# Shaping an antibody against Immunity protein 50

A tryptophan lies on a strand near the C-terminus of Immunity protein 50, and there a loop of our antibody Fv meets the target backbone to backbone. All structures and binding outcomes here are computed predictions, with no experiment behind them.

Target: MILEFNELPWSDATLVAVSVDRSNPGNQDEVVVHVRWPDGRNEQVTFVECRGARLALNFGVLGEDTIERAYVDDGSEVLADCRQRWAASGVLLPELQCFRIETCTTGSSLDILAMSWQVDPQ

Starting Fv: VH: EVKLEESGGGLVQPGGSMKLSCAASGFKFNRHSINWVRQSPEKGLEWVAEIKSRTRNYAIYYAESVKERFTILRDDSKSSVYLQMNSLRAEDTGIYYCSRWPLGYSSNKEDLVPVWGAGTTVTVSS VL: DIQMTQSPTSLSASVGETVTITCRTSENIFTYLTWYQQKQGKSPQVLVYNADYLQDGVPSRFSGSGSGTQYSLKINSLQPEDFGTYYCQHYGKYPYTFGGGTKLEIK

Computed backbone of the complex, before any changes:
């Protein structure tokens, strides 16, 4: 059975960190989101073969940054724009999706354009 | 076909050294952690070491029983993992398997499929 | 270390019976558990991973269940090829550990 991104236990999870390694561009274009799930597990959600990311991060609030929701955004304008730019270069990206994460404590949002994702246990 | 093949086992005296190899094929090797597991009649199945993928900065973990004697290494360009075993003891005797264990979750179902090799035998005996 | 307690340690059953093997863990392993079957002289073969996901090619008479610290492998309608040794193994935290095994023999 394939587990869908939206079925992960995002509600009441904590956004712990976001990391991006730019040392190997084009070969390893990844965004890593560090999450503590409601059951206390610390895991990494890795977005693979990324084509873009927009991070709107808010700071200055004392407390853990709780995830309100995370989902595949089928209607994302960021995704549509990205596909259009690549199509102009003759490259179709049918597997590319936009993954959106929204937090309630700080009101931060992440839009990550990636071909696939995986969860790596600690 | 997803496959792991171990080699390099044999007979070695206590205090000796040996290097095991694990060759992978049929999957995107650089995205996966690889583990060594050994099996003996006395201790059963025992996890030995893990080396993580590049995304996890090639982090390495060892069982306490082998720490500082064994070294795990990987070469993504050759789709291979190695286990250098030094200062070998009788209790290190067993069948050594390399394996790819399932990720927690993945958008690709083939990444959730565990894979084991057939094993290579190490005998530490005077 | 997380202790993995398999029960029973051995089990005799007849073809056509249904059996259940359990694995208890000393800590929560968050369903990060795999069941193996091992035939004499062969490497362990995966039956069920992540507690309840059936490996491709494994007969549907095998099923896994459980959460937290209690997990089970159920084999419906035993067949002659199901006799062997079964192990549970967790990968929830370091070090990873295995159960002691359950030998399933023909009655």
């Amino acid at each position: 059975m394939i587990l869908e991104f939206n079925e992960l236990p995002w509600s009441d999870a904590t956004l712990v960190a976001v990391s991006v390694d730019r040392s190997n561009p084009g070969n390893q274009d990844e965004v890593v989101v560090h999450v503590r799930w409601p059951d206390g597990r610390n895991e990494q959600v890795t977005f693979v073969e990324c084509r873009g990311a927009r991070l709107a991060l808010n700071f200055g609030v004392l407390g853990e940054d709780t995830i309100e929701r995370a989902y595949v955004d089928d209607g994302s304008e960021v995704l549509a724009d990205c596909r259009q730019r690549w199509a102009a270069s003759g490259v179709l990206l049918p597997e590319l999706q936009c993954f959106r994460i929204e937090t309630c404590t700080t009101g931060s949002s992440l839009d990550i354009l990636a071909m696939s994702w995986q969860v790596d246990p600690q | 076909e997803v496959k792991l093949e171990e080699s390099g086992g044999g007979l070695v005296q206590p205090g000796g050294s040996m290097k095991l190899s694990c060759a992978a094929s049929g999957f995107k090797f650089n995205r996966h952690s690889i583990n060594w597991v050994r099996q003996s009649p006395e201790k059963g199945l025992e996890w030995v070491a893990e080396i993580k993928s590049r995304t996890r900065n090639y982090a390495i973990y060892y069982a306490e029983s082998v720490k500082e004697r064994f070294t795990i290494l990987r070469d993504d360009s050759k789709s291979s993992v190695y286990l250098q075993m030094n200062s070998l003891r009788a209790e290190d005797t067993g069948i050594y398997y390399c394996s790819r264990w399932p990720l927690g979750y993945s958008s690709n179902k083939e990444d959730l499929v565990p894979v084991w090799g057939a094993g290579t035998t190490v005998t530490v005996s005077s | 270390d997380i202790q993995m307690t398999q029960s029973p340690t051995s089990l005799s059953a007849s073809v056509g019976e249904t059996v259940t093997i359990t694995c208890r863990t000393s800590e929560n392993i968050f369903t990060y558990l795999t069941w193996y079957q091992q035939k004499q002289g062969k490497s362990p073969q995966v039956l069920v991973y992540n507690a309840d996901y059936l490996q491709d090619g494994v007969p549907s008479r095998f099923s896994g269940s459980g959460s937290g610290t209690q997990y089970s492998l159920k084999i419906n309608s035993l067949q002659p090829e199901d006799f062997g040794t079964y192990y549970c193994q967790h990968y929830g935290k370091y070090p990873y550990t295995f159960g002691g095994g359950t030998k399933l023999e023909i009655k």

H: and L: mark heavy and light chain residues, numbered sequentially along each chain; unprefixed residues are the target's. The tryptophan is W117, and CDR-H3 pairs with it and V119. Each mutant is compared with the parent, the best design so far.

## 1. H:S106->E + L:F30->Y

H:S106 in CDR-H3 rests against Q118, and L:F30 in CDR-L1 against D39 and R41. Would these substitutions hurt the predicted grip on the target?

Yes, severely. The mutant has no reliable modelled placement, and we keep the parent. Either substitution could be responsible.

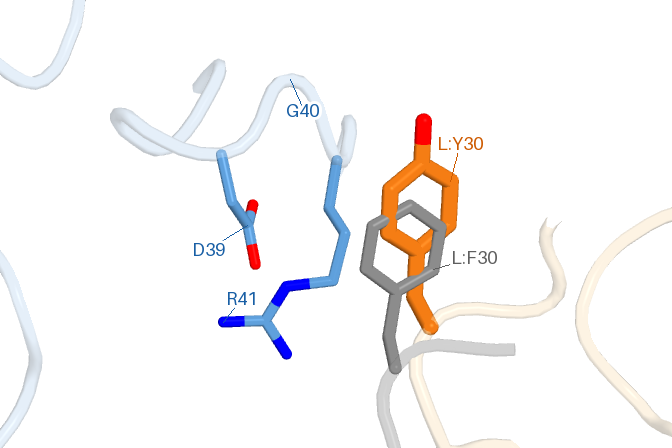
L:F30->Y beside D39, G40 and R41, with the old side chain gray, the new one orange and target residues blue. In every panel, a dashed line is a polar contact in that particular model; the description keeps to bonds found in a majority of the models.

## 2. H:G104->F

H:G104 in CDR-H3 makes a backbone hydrogen bond with V119. Does the mutant hold on as well as before?

No, it is predicted to hold less well, and its position becomes uncertain. A bulky phenyl ring may not fit where the backbones meet. The parent stays.

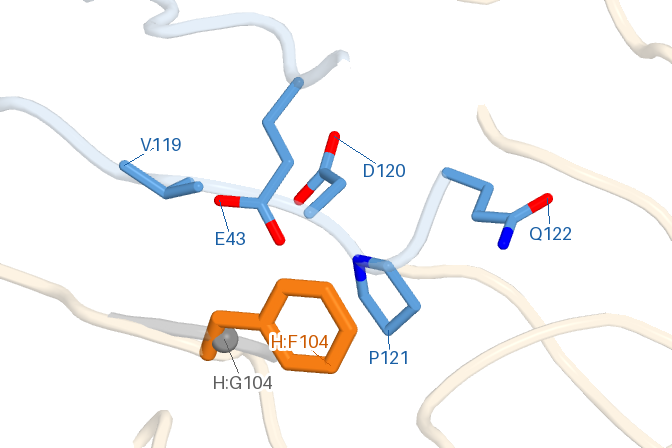
H:G104->F near E43, V119, D120 and P121.

## 3. H:S106->M

Now the serine against Q118 changes alone. Does methionine favour or disfavour binding?

It strongly disfavours predicted binding and is dropped. Again no dependable complex emerges, so changing this serine is enough to unsettle the interface, perhaps through crowding.

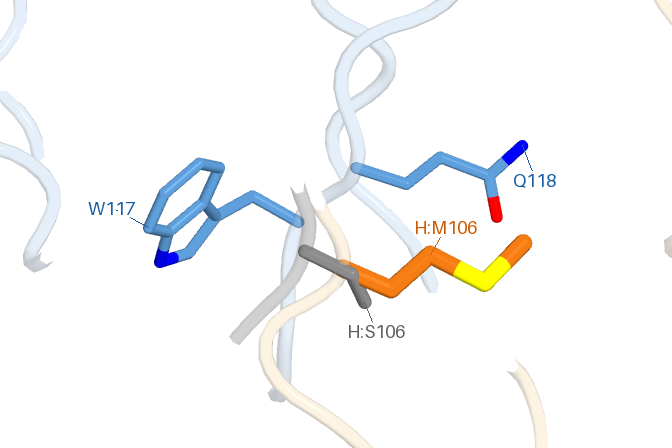
H:S106->M beside W117 and Q118.

## 4. H:S106->V + H:S107->K

H:S106 touches Q118, while H:S107 lies against W117 and hydrogen-bonds to its backbone. Would this pair weaken the grip?

Yes, greatly, in the prediction. The mutant finds no convincing placement and is discarded. Lysine cannot reproduce serine's short hydroxyl, but we cannot separate its effect from valine's.

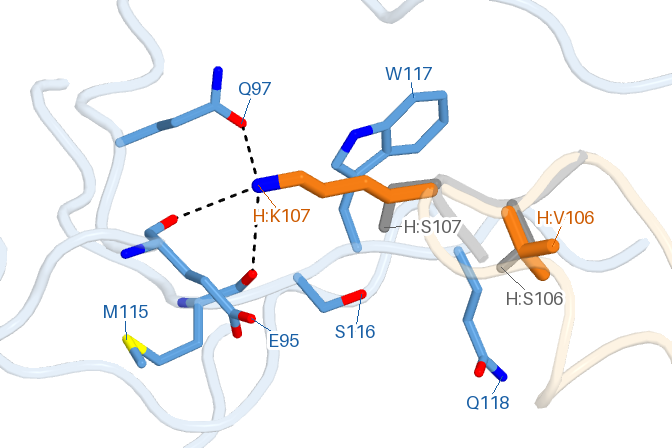
H:S106->V + H:S107->K near M115, S116, W117 and Q118.

## 5. H:S106->I

A branched, hydrophobic side chain replaces the serine facing Q118. Does the Fv still hold on as well?

No, predicted binding is far poorer, with no trustworthy arrangement, and the parent stays. Every replacement tried here is larger than serine, suggesting that space beside the target strand is tight.

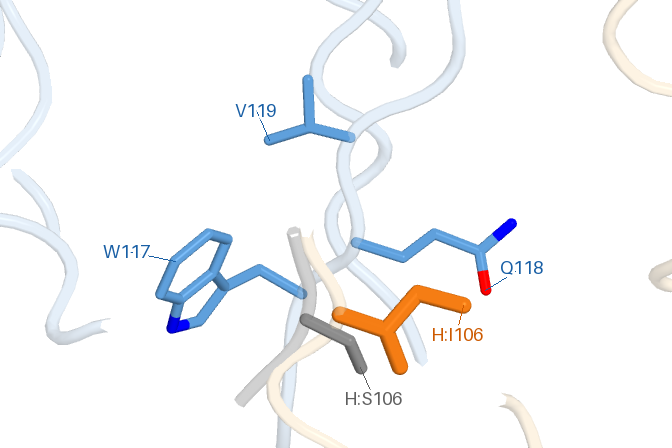
H:S106->I beside W117, Q118 and V119.

## 6. H:S53->Y

H:S53 in CDR-H2 has no lasting contact with the target. Is tyrosine favourable or unfavourable here?

It favours predicted binding, and this mutant becomes the parent. H:Y53 hydrogen-bonds to Q118 and D120 and lies against D120. Nearby, H:R56 trades its bond to the P121 backbone for a salt bridge with D120. Tyrosine probably spans a gap that serine cannot, delivering a hydroxyl to polar partners.

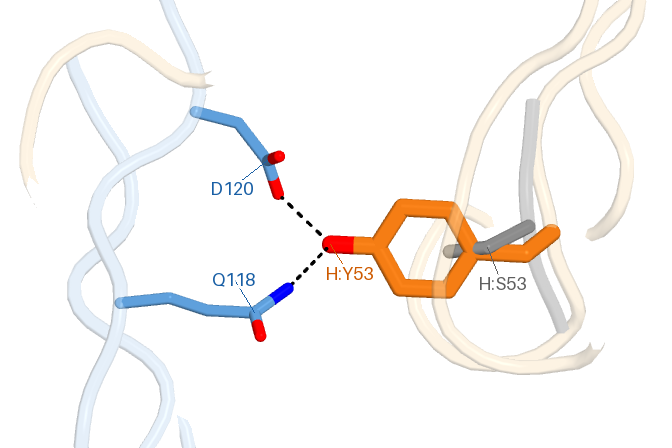
H:S53->Y beside Q118 and D120.

## 7. H:R56->H

H:R56 in CDR-H2 hydrogen-bonds to Q44 and forms a salt bridge with D120. Would histidine loosen the hold?

No, predicted binding stays about level, so we keep arginine. Histidine hydrogen-bonds to both partners, and H:R31 gains a salt bridge with E30. These contacts may offset the lost charge pair.

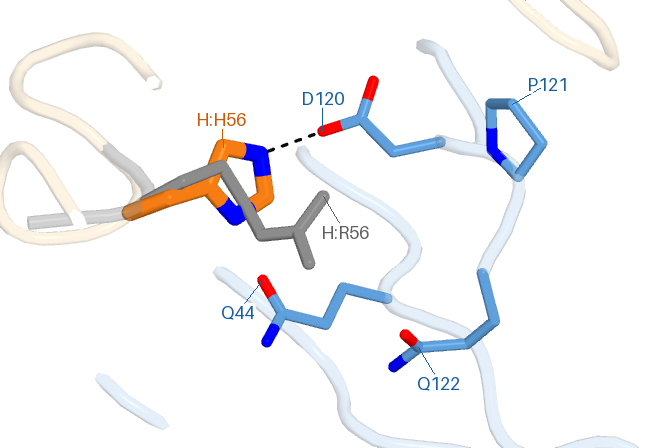
H:R56->H near Q44, D120, P121 and Q122.

## 8. L:Y32->T + L:Y96->F

L:Y32 in CDR-L1 hydrogen-bonds to R41 and E43 and rests on P121; L:Y96 in CDR-L3 only grazes Q122. Does the mutant hold on equally well?

No, its predicted hold is weaker, and it is dropped. L:T32 merely brushes R41, L:F96 has no persistent contact, and H:R31 leaves V48. Threonine's short reach is the likelier cause, though neither substitution is tried alone.

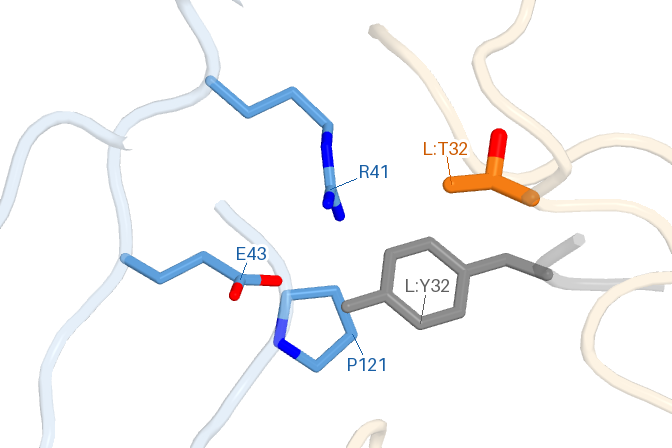
L:Y32->T near R41, E43 and P121.

## 9. H:G104->T

We return to the glycine paired with the V119 backbone. Does threonine help or hinder?

It helps predicted binding greatly, giving a new parent. H:T104 keeps the backbone bond, hydrogen-bonds to E43, and nestles against E43 and V119. Its neighbour H:Y105 gains contact with W37 and a hydrogen bond to R41, while H:L103 reaches D120. The space seems to suit a compact side chain with a hydroxyl, though not a phenyl ring.

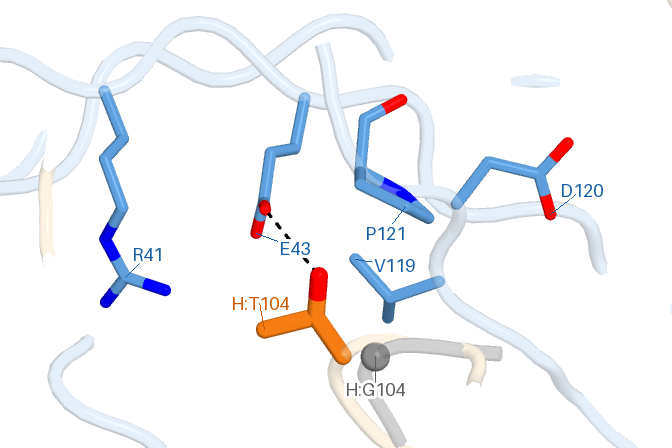
H:G104->T among R41, E43, V119, D120 and P121.

## 10. H:Y53->V + H:L103->Q

H:Y53 hydrogen-bonds to Q118 and D120, and H:L103 in CDR-H3 lies against both. Would replacing them hurt the grip?

Yes, predicted binding drops sharply, so the parent stands. H:V53 loses steady contact, H:Q103 touches only Q118, and H:R56 loses its D120 salt bridge. The loss of contacts around D120 plausibly explains the fall, but we cannot divide the blame.

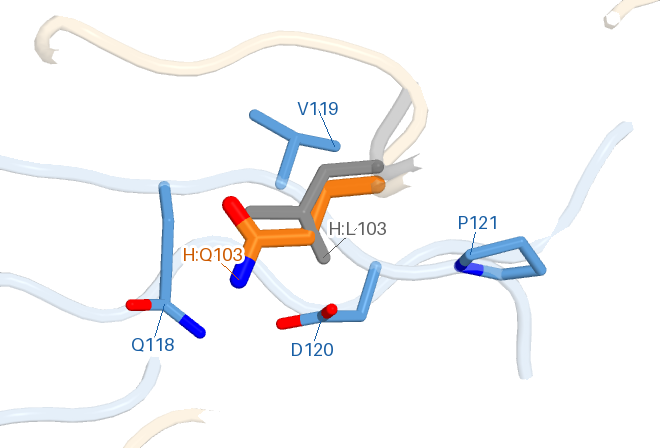
H:L103->Q near Q118, V119, D120 and P121.

## 11. H:V113->I

H:V113 in CDR-H3 makes no regular target contact. Does the mutant hold on as well as its parent?

Yes, about as well in the prediction. Isoleucine also stays clear of the target, so its extra carbon appears to add nothing. We keep valine.

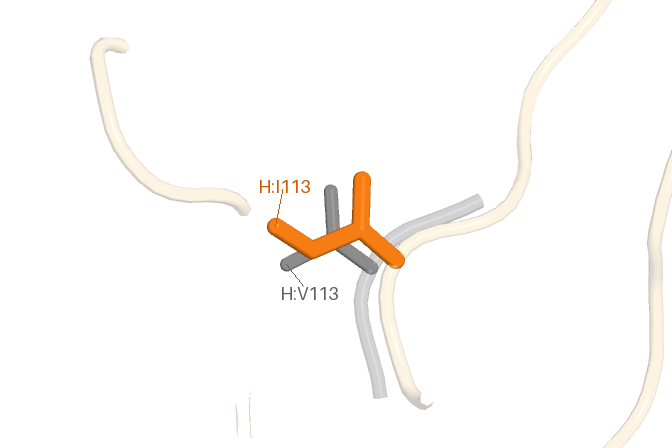
H:V113->I, with no target residue close enough to draw.

## 12. L:D52->L

L:D52 in CDR-L2 has no stable partner on the target. Does removing its charge favour or disfavour binding?

Neither, by prediction, and the parent is unchanged. Leucine finds no partner either, which probably explains the indifference.

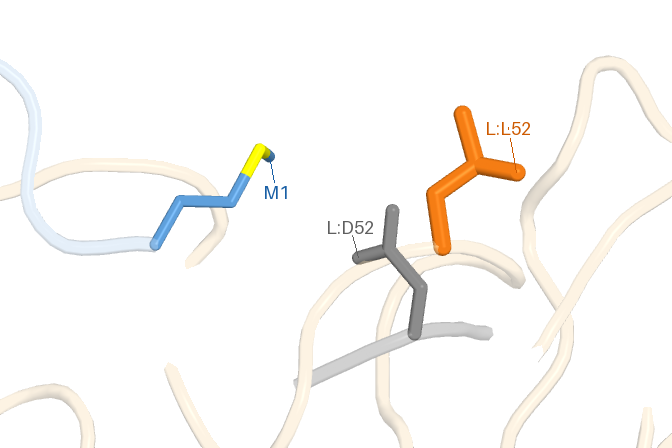
L:D52->L near M1.

## 13. H:N57->K + L:Y94->H

Neither H:N57 in CDR-H2 nor L:Y94 in CDR-L3 touches the target consistently. Would this pair harm the grip?

No, it improves the predicted grip, and both substitutions carry forward. H:K57 forms a salt bridge with D21, while L:H94 remains without steady contact. H:R56 regains its bond to the P121 backbone, though H:R54 loses one to S23. The new charge pair is the likeliest explanation, but no mutant isolates it.

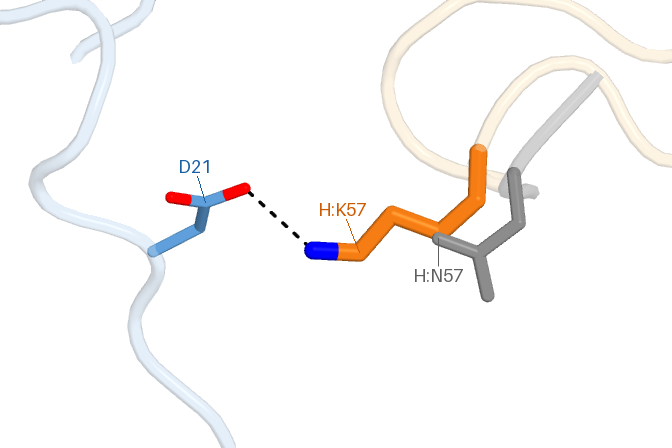
H:N57->K beside D21.

## 14. H:R31->T + H:L112->R

H:R31 in CDR-H1 rests on V48, forms a salt bridge with E49, and bonds through its backbone to Q118. H:L112 in CDR-H3 just brushes M1. Does the Fv hold on as well as before?

No, it is predicted to hold far less well, and we keep the parent. H:T31 retains only the backbone bond, and H:K57 loses D21. H:R112 bonds to the M1 backbone and H:K28 takes up E49, but these gains apparently cannot compensate. Either substitution may contribute.

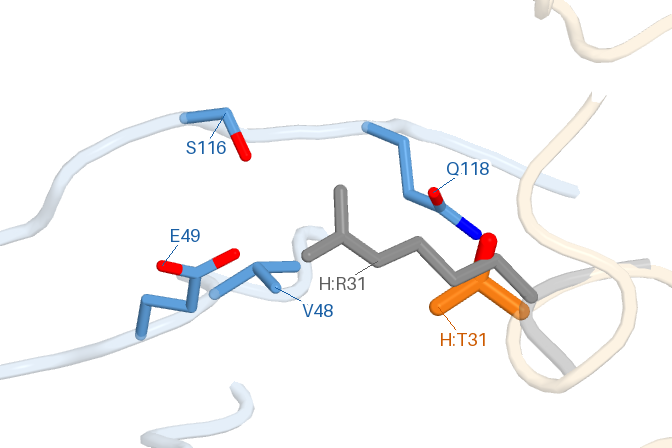
H:R31->T near V48, E49, S116 and Q118.

## 15. H:K28->R

H:K28 in CDR-H1 makes only glancing contact with E49. Does arginine favour or disfavour binding?

Predicted binding hardly moves, so lysine stays. H:R28 skims S116 and Q118, while H:R31 switches its salt bridge from E49 to E30. The rearrangement looks like an even trade.

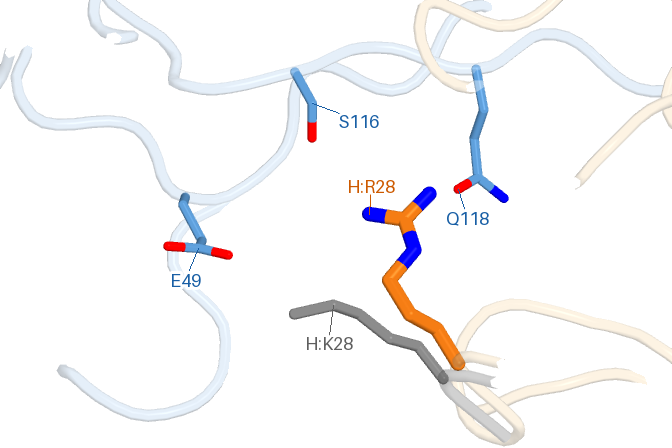
H:K28->R near E49, S116 and Q118.

## What the target wants

The best design carries H:S53->Y + H:N57->K + H:G104->T + L:Y94->H. It has a confidently modelled interface and far better predicted binding than the start.

Final Fv: VH: EVKLEESGGGLVQPGGSMKLSCAASGFKFNRHSINWVRQSPEKGLEWVAEIKYRTRKYAIYYAESVKERFTILRDDSKSSVYLQMNSLRAEDTGIYYCSRWPLTYSSNKEDLVPVWGAGTTVTVSS VL: DIQMTQSPTSLSASVGETVTITCRTSENIFTYLTWYQQKQGKSPQVLVYNADYLQDGVPSRFSGSGSGTQYSLKINSLQPEDFGTYYCQHYGKHPYTFGGGTKLEIK

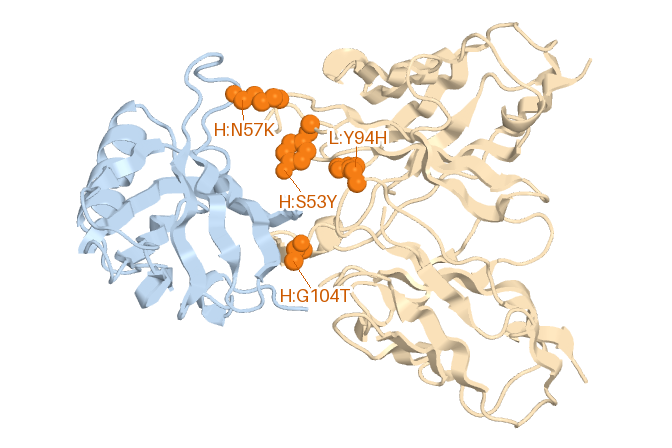
The final complex, with the target pale blue, the binder pale orange and side chains changed from the start as orange spheres.

The predictions favour keeping CDR-H3 paired with the backbone of W117 and V119. They prefer compact threonine at H:104 for E43 and small serine at H:106. H:S107 against W117 and H:Y105 among L8, W37, W117 and V119 complete this core, though neither is tested alone.

Around it, they favour side chains that reach polar partners: H:Y53, with H:L103 alongside, for Q118 and D120, and arginine or histidine at H:56. Mutants with paired substitutions also point to L:Y32 for E43, H:R31 for V48 and E49, and H:K57 for D21.

They disfavour a phenyl ring at H:104, larger residues at H:106, and pairs of substitutions that shorten the reach of H:31, H:53 or L:32. Swaps that make no firm contact, as at H:113 and L:52, offer no predicted gain.